Designing a minibinder against a RimI-like acetylase

The target is the ribosomal protein S18 acetylase RimI-like enzyme from Bacillales.

Target sequence: MEQSFTIIQDIINEDFRATLAEPKDTEAVMALLTETAEWLRSQGSSQWSALLEGEDSHDTEGAIRRGDVFVFKKGGDVAGMVILMRKPSAWDSKLWGTRAHAKDGAVYLHRLAISRKHAKTGLGRSILDWATEGIQFEGKHTMRLDCGADNTTLNAFYARHGYTFVGDAEGYCTYEKSLGLNEC

Starting binder sequence: NSKELRERAEQLIDRGPFDSNTDRELQWDFVADPETSDEEVARAVRELEAGLAAGKTYKGYPGHQ

This is the structural model for those sequences.
């Protein structure tokens, strides 16, 4: 029997193969994350500095074992990744309140990341679109995500691209989009 | 002009005060998209400049990154 999902679109941007990350992909996924964190540090950003110290807020290695991590590969390279959780994290519960629970029918999108080698290819938006249109999760009807409330550009972007504003908590706006209903 | 705006936006995003990597990646793709209007890019530039001038840094919940 199939896992709790079916990948519908296994190639994006003509070149990148979308697949579930397996334990054998762990080293490459962690390398993408640490290389990104090192690059950000070189730019003066403190984003992900904890990751360089060995603290991983999303437990990415555990997420791979749980089957929550998807990777986008070109020529053996992990060019991009995203975490799609079928159960809300503690962070999600904080933002979504009582809407976040085991039977909420939602998938929670986190940690979209692109390797520096594949920057400027539009892959980030393609992964976002793929998360709602390129894969189907059993029993899931909603994609959920959040963004910084102060980022007016991204808030307008989500509203324009079919996401519905749900709430504002902890300095973040929460959004959700129906899965599969508008594909026809 | 349009070229100068987009180059400025890219520089600001690379240093940007983003709360999550998802936000940074999508903002970058947004300003790099040729279909994004100059007005939209200029707004993003002003927002990023204001945030950096105010000393904004990542301040999100530690488990969010």

All structures and binding outcomes described here are computed predictions rather than measurements.

The first candidate carries E10F/D19L, and the modelled interface deteriorates relative to the starting design, which remains the reference. In the binder's first helix, Phe10 rests against target Lys120, which Glu10 only grazed. In the following loop, Leu19 gives up Asp19's contact with target Tyr172 and hydrogen-bonds through its backbone to target Gln47. Binder Glu25 and Gln65 also lose some packing, but the cost cannot be assigned to either substitution.

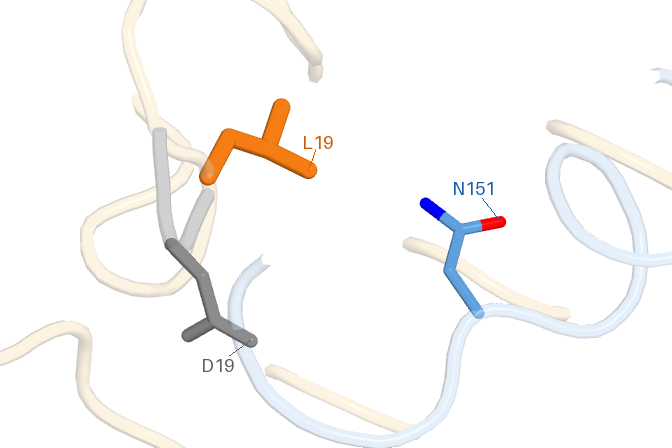
D19L near target Asn151, with the old binder overlaid on the new pose; the old side chain is gray, the new one orange and the target blue. Each close-up shows one of several predicted models, with close polar atoms joined by dashes; the description keeps to bonds found in a majority of the models.

With D23W/R24T, both in the second helix, the modelled interface also deteriorates. Binder Asp23 fits against target Cys147 and Leu154 and hydrogen-bonds to the backbone of Gly148, whereas tryptophan keeps only the Leu154 contact. Binder position 24 trades target Leu40 for Trp39. A bulky ring plausibly cannot replace a small carboxylate beside the target backbone, although Thr24 may share the blame.

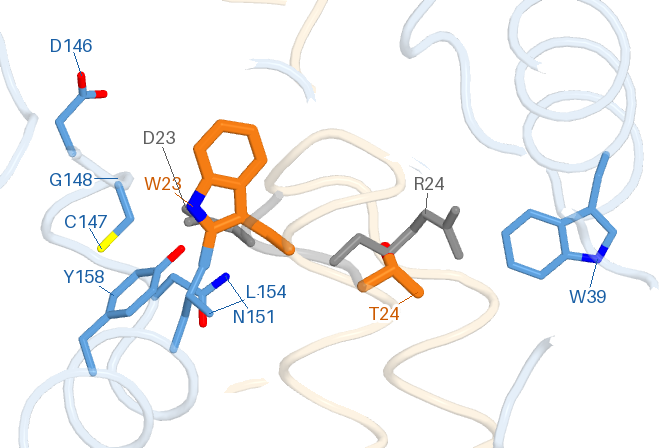
D23W/R24T with target Trp39, Cys147, Gly148 and Leu154.

E10F/F30I improves the modelled interface and becomes the reference. Binder Phe10 again lies against target Lys120. In the second helix, Ile30 keeps Phe30's contact with target Thr153 and adds Phe157, suggesting that a compact, branched side chain fits this nonpolar patch. Neither substitution is tested alone, so the gain belongs to the pair.

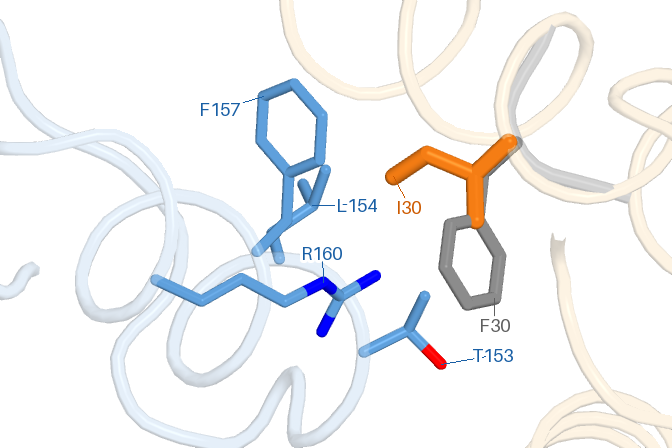
F30I beside target Thr153, Leu154, Phe157 and Arg160.

G16A/D19L leaves the modelled interface about the same, and the reference stands. Binder loop position 16 stays peripheral, brushing target Gln47 instead of Ser45. Leu19 exchanges Asp19's hydrogen bond and packing with target Tyr172 for a backbone hydrogen bond to Gln47, while binder Leu26 and Gln27 gain contact with target Leu154. These gains and losses may cancel.

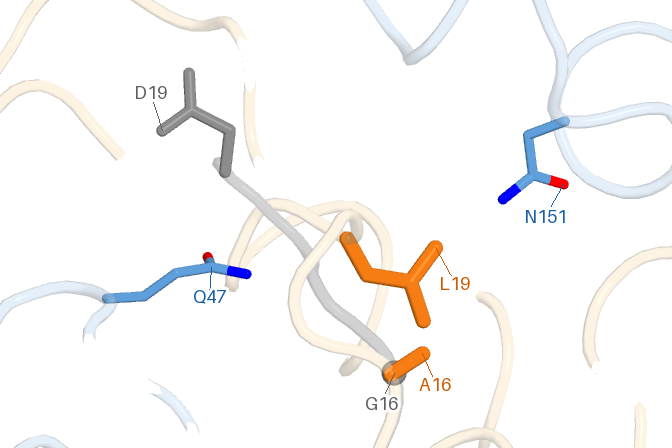
G16A/D19L near target Gln47 and Asn151, with the old binder overlaid on the new pose.

For F10H/D14I, the modelled interface is essentially unchanged, and neither substitution is kept. Histidine lies against target Lys120 as phenylalanine did. In the same binder helix, Ile14 loses Asp14's salt bridge to Lys120 but still meets target Trp39 and adds Gln43. A new salt bridge from binder Glu25 to target Arg116 may help compensate.

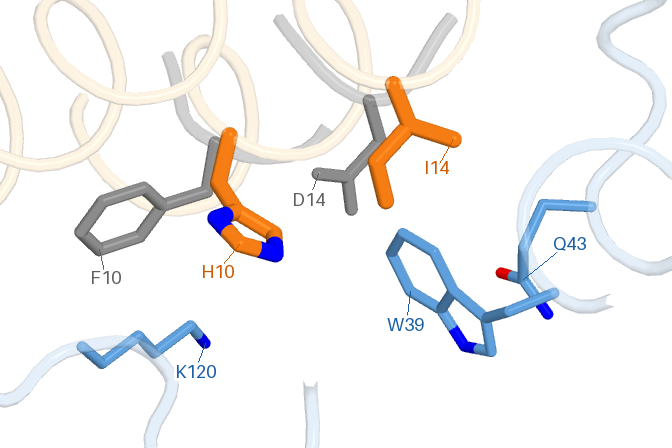
F10H/D14I with target Trp39, Gln43 and Lys120.

Under E47K/G63N, the modelled interface deteriorates sharply. In the reference, Glu47 of the binder's third helix touches target Asn151 and hydrogen-bonds to both the side chain and backbone of Thr152, while binder Gly63 only skims the target. The candidate cannot be placed reliably, so its contacts are unknown. Lysine cannot accept hydrogen bonds as glutamate does, which is a plausible cause, though losing a flexible loop glycine could also matter.

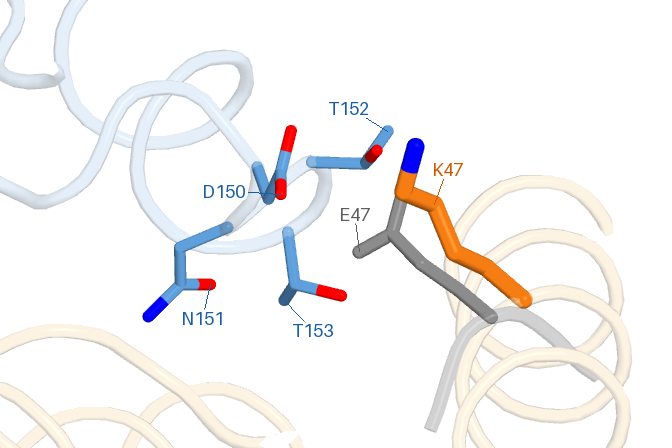
E47K near target Asp150, Asn151, Thr152 and Thr153.

The next candidate, P62S/Q65L, makes little difference to the modelled interface and is set aside. In the binder's tail, Pro62 hardly reaches target Ser57, and serine finds no lasting partner. Leu65 preserves Gln65's packing on target Trp48 and backbone hydrogen bond to Arg111, and adds one to Trp48. Bonds made by the backbone need no particular side chain, which may explain the tolerance.

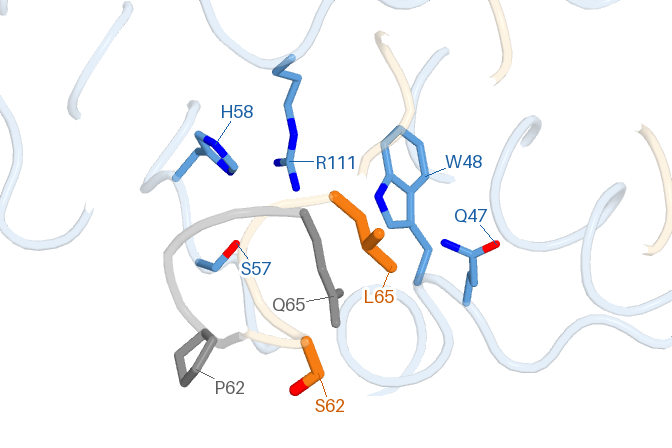
P62S/Q65L with target Trp48, Ser57 and Arg111.

D23W/W28I makes the modelled interface deteriorate severely. Binder Trp23 again lacks the aspartate's contacts with target Cys147 and Gly148. Further along the second helix, Ile28 keeps target Lys120 but loses Trp39. The whole binder shifts, and its Asn21 lets go of target Trp48 and the Leu112 backbone. Since both candidates carrying Trp23 fare poorly, suspicion falls on the loss of Asp23.

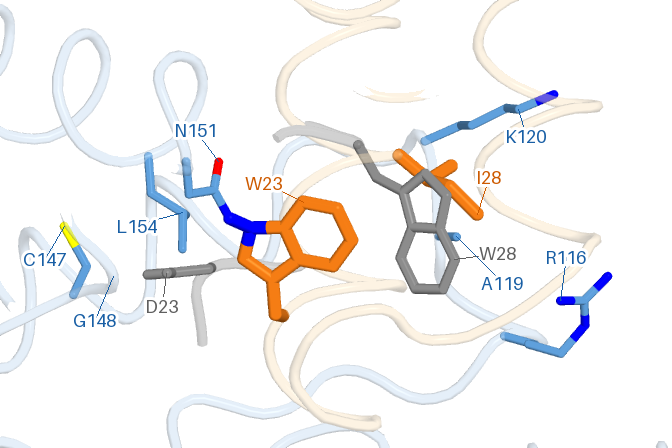
D23W/W28I with target Lys120, Cys147, Gly148 and Leu154.

With G16A/W28L the modelled interface improves, giving a new reference. Binder Leu28 retains the contact with target Lys120 and gives up the one with Trp39, which now hydrogen-bonds to binder Asp14. Ala16 only brushes target Gln47, and binder Arg24 loses its hydrogen bond to that residue. Removing the large indole may let the binder settle better around Trp39, but a contribution from Ala16 cannot be excluded.

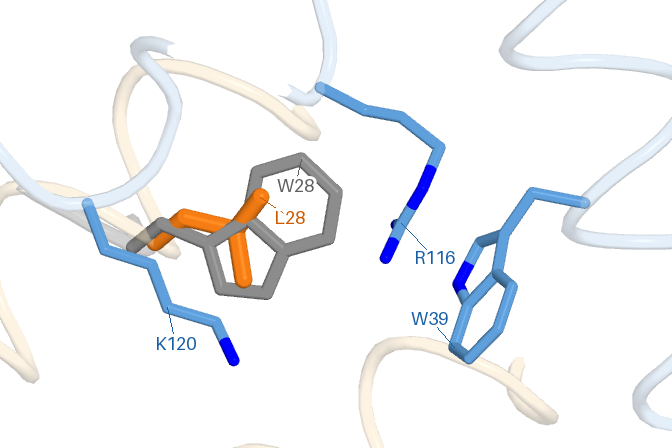
W28L beside target Trp39, Arg116 and Lys120.

Q27L/I30F holds the modelled interface roughly level and is not adopted. Binder Leu27 still touches target Thr153 but cannot make glutamine's hydrogen bond to Asn151. Restoring Phe30 removes the contact with target Phe157, and binder Glu40 loses its salt bridge to target Arg160. The contacts do not explain why these losses cost so little, and the result cautions against treating Ile30 as essential.

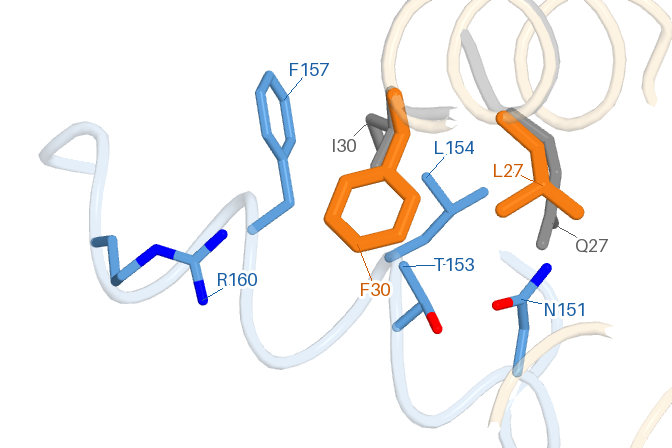
Q27L/I30F with target Asn151, Thr153, Phe157 and Arg160.

When D23L/Y61F is introduced, the modelled interface deteriorates greatly. Binder Leu23 touches target Leu154 but loses Cys147 and the hydrogen bond to Gly148. In the tail, Phe61 keeps Tyr61's contact with target Trp91 and trades Tyr172 for His58 and His110. Leucine is much closer to aspartate in size than tryptophan is, so the recurring problem at position 23 is probably the missing carboxylate, although Y61F may add to it.

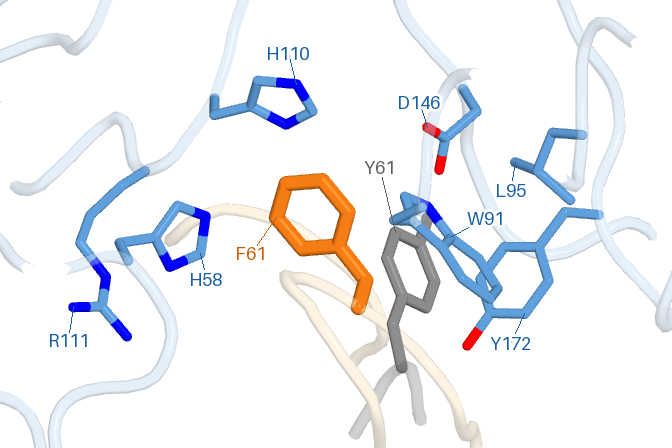
Y61F among target His58, Trp91, His110 and Tyr172.

F10Y/E47S causes the modelled interface to deteriorate. Binder Tyr10 preserves the contact with target Lys120, but Ser47 has no stable partner where glutamate engaged target Asn151 and Thr152. Serine can form hydrogen bonds, yet it is probably too short to span this gap.

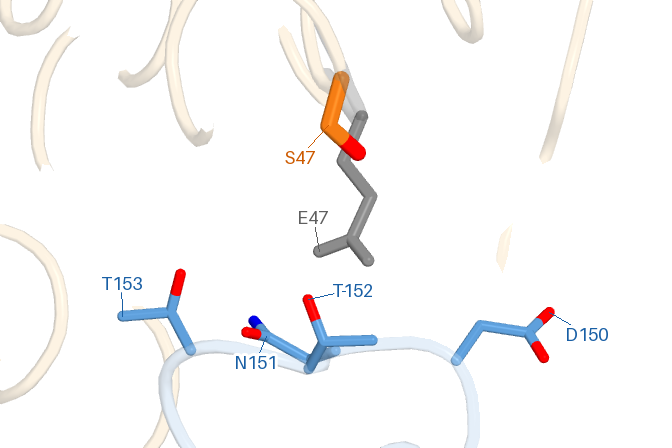
E47S near target Asn151, Thr152 and Thr153.

With E25R/E47W, the modelled interface deteriorates steeply, and no reliable binding pose emerges. In the reference, binder Glu25 lies in the second helix against target Ala113 and Ile114. Arginine reverses its charge in a region that includes target Arg116, while tryptophan removes the carboxylate that bonded to target Thr152. Either could be damaging, and their effects cannot be separated.

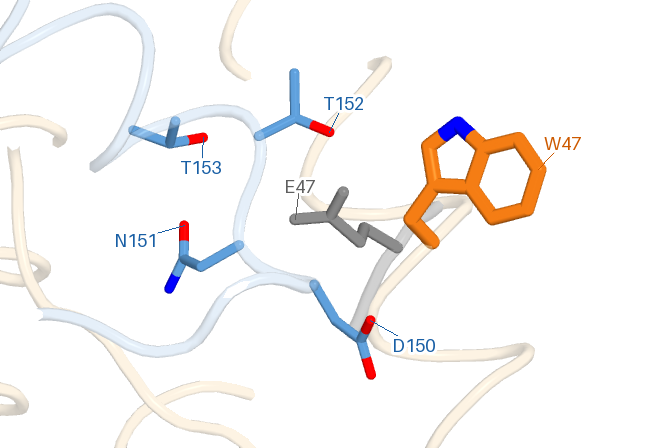
E47W near target Asn151 and Thr152, with the variant overlaid on the earlier design's pose.

After N21L/Q65L, the modelled interface is much as before, so the reference stays. At the start of the second helix, Leu21 keeps Asn21's contact with target Trp48 but loses Ala113 and the hydrogen bond to Arg111. Binder Leu65 reaches target Trp91 and makes backbone hydrogen bonds to Ser57 and His58, which Gln65 only grazes in this reference. The tail's gains may offset the helix's losses.

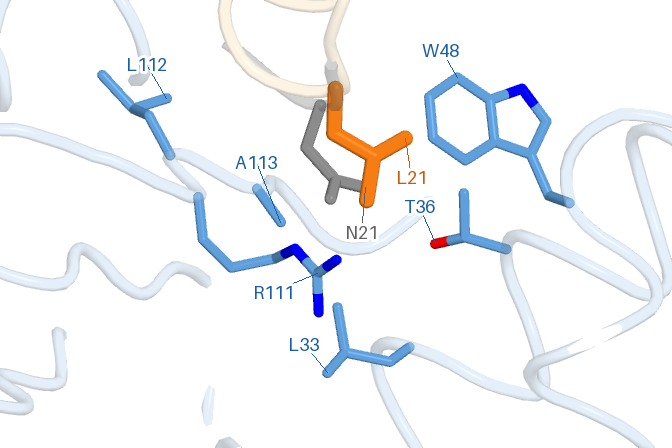
N21L among target Trp48, Arg111, Leu112 and Ala113.

F10Y/I30T has no appreciable effect on the modelled interface and is not carried forward. Binder Tyr10 stays against target Lys120. Thr30 keeps target Thr153 but loses Phe157, which binder Leu26 now contacts, perhaps in compensation. The tolerance of Tyr10 here points to Ser47 as the likelier liability in F10Y/E47S.

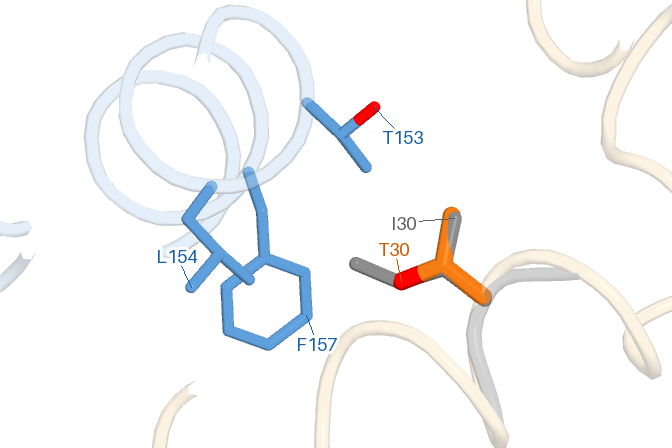
I30T beside target Thr153, Leu154 and Phe157.

D19L/L28N improves the modelled interface, and both substitutions are kept. Binder Leu19 again swaps aspartate's contacts with target Tyr172 for a backbone hydrogen bond to Gln47, while Asn28 meets target Lys120 as leucine did. In the tail, binder His64 gains target Ser89 and His110, and binder Gln65 hydrogen-bonds to target Trp48. D19L brought no gain in its earlier pairings, so the benefit may come from Asn28 or from the combination; the local contacts do not settle it.

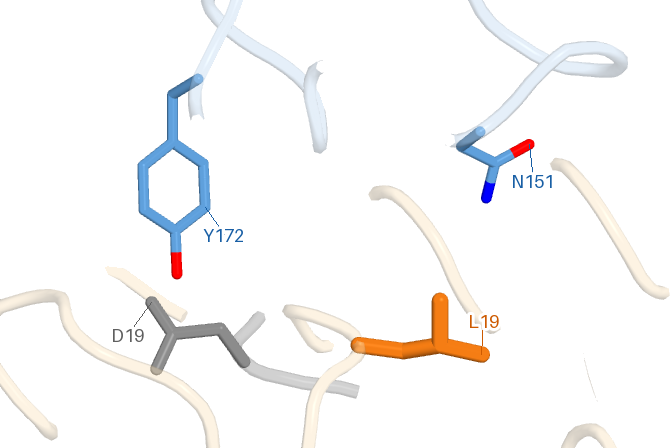
D19L near target Asn151 and Tyr172.

This candidate is the best of the series. It differs from the start by E10F/G16A/D19L/W28N/F30I, and its modelled interface is greatly improved and confidently predicted.

Final binder sequence: NSKELRERAFQLIDRAPFLSNTDRELQNDIVADPETSDEEVARAVRELEAGLAAGKTYKGYPGHQ

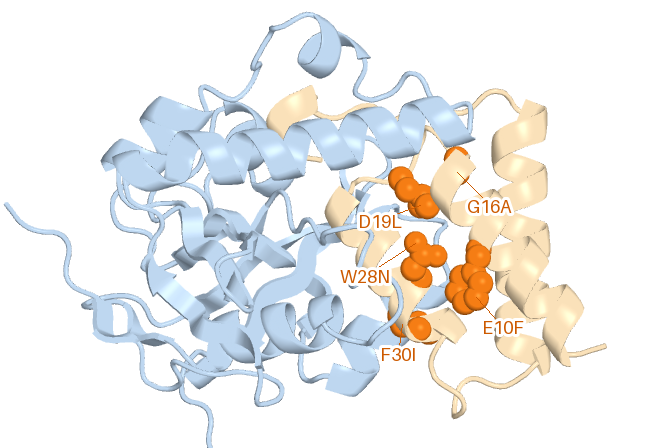
The final complex, with the target pale blue, the binder pale orange and side chains that differ from the start as orange spheres.

The predictions favor a binder whose second helix offers polar groups to the target backbone: binder Asn21 and Thr22 to target Leu112, Asp23 to Gly148, Glu25 to Ile114, and Asp29 to the stretch from Thr121 to Arg125. Binder Leu26 adds nonpolar packing against target Leu128 and Tyr158, and binder Glu47 reaches target Thr152 from the third helix. The strongest case is for keeping a short carboxylate at position 23 and a long one at 47, since every candidate replacing either fares worse, though always alongside another substitution. Hydrophobic residues at 23 and short, positive or bulky ones at 47 are disfavored, as a charge reversal at 25 may be.

Around this core, the predictions favor a ring at binder position 10 against target Lys120, a side chain smaller than tryptophan at 28, and isoleucine at 30 against target Thr153 and Phe157, though threonine and phenylalanine are tolerated there. Binder Ala16 and Leu19 accompany gains only in some combinations, while positions 14, 21, 27, 62 and 65 accept the substitutions tried with little change in predicted binding.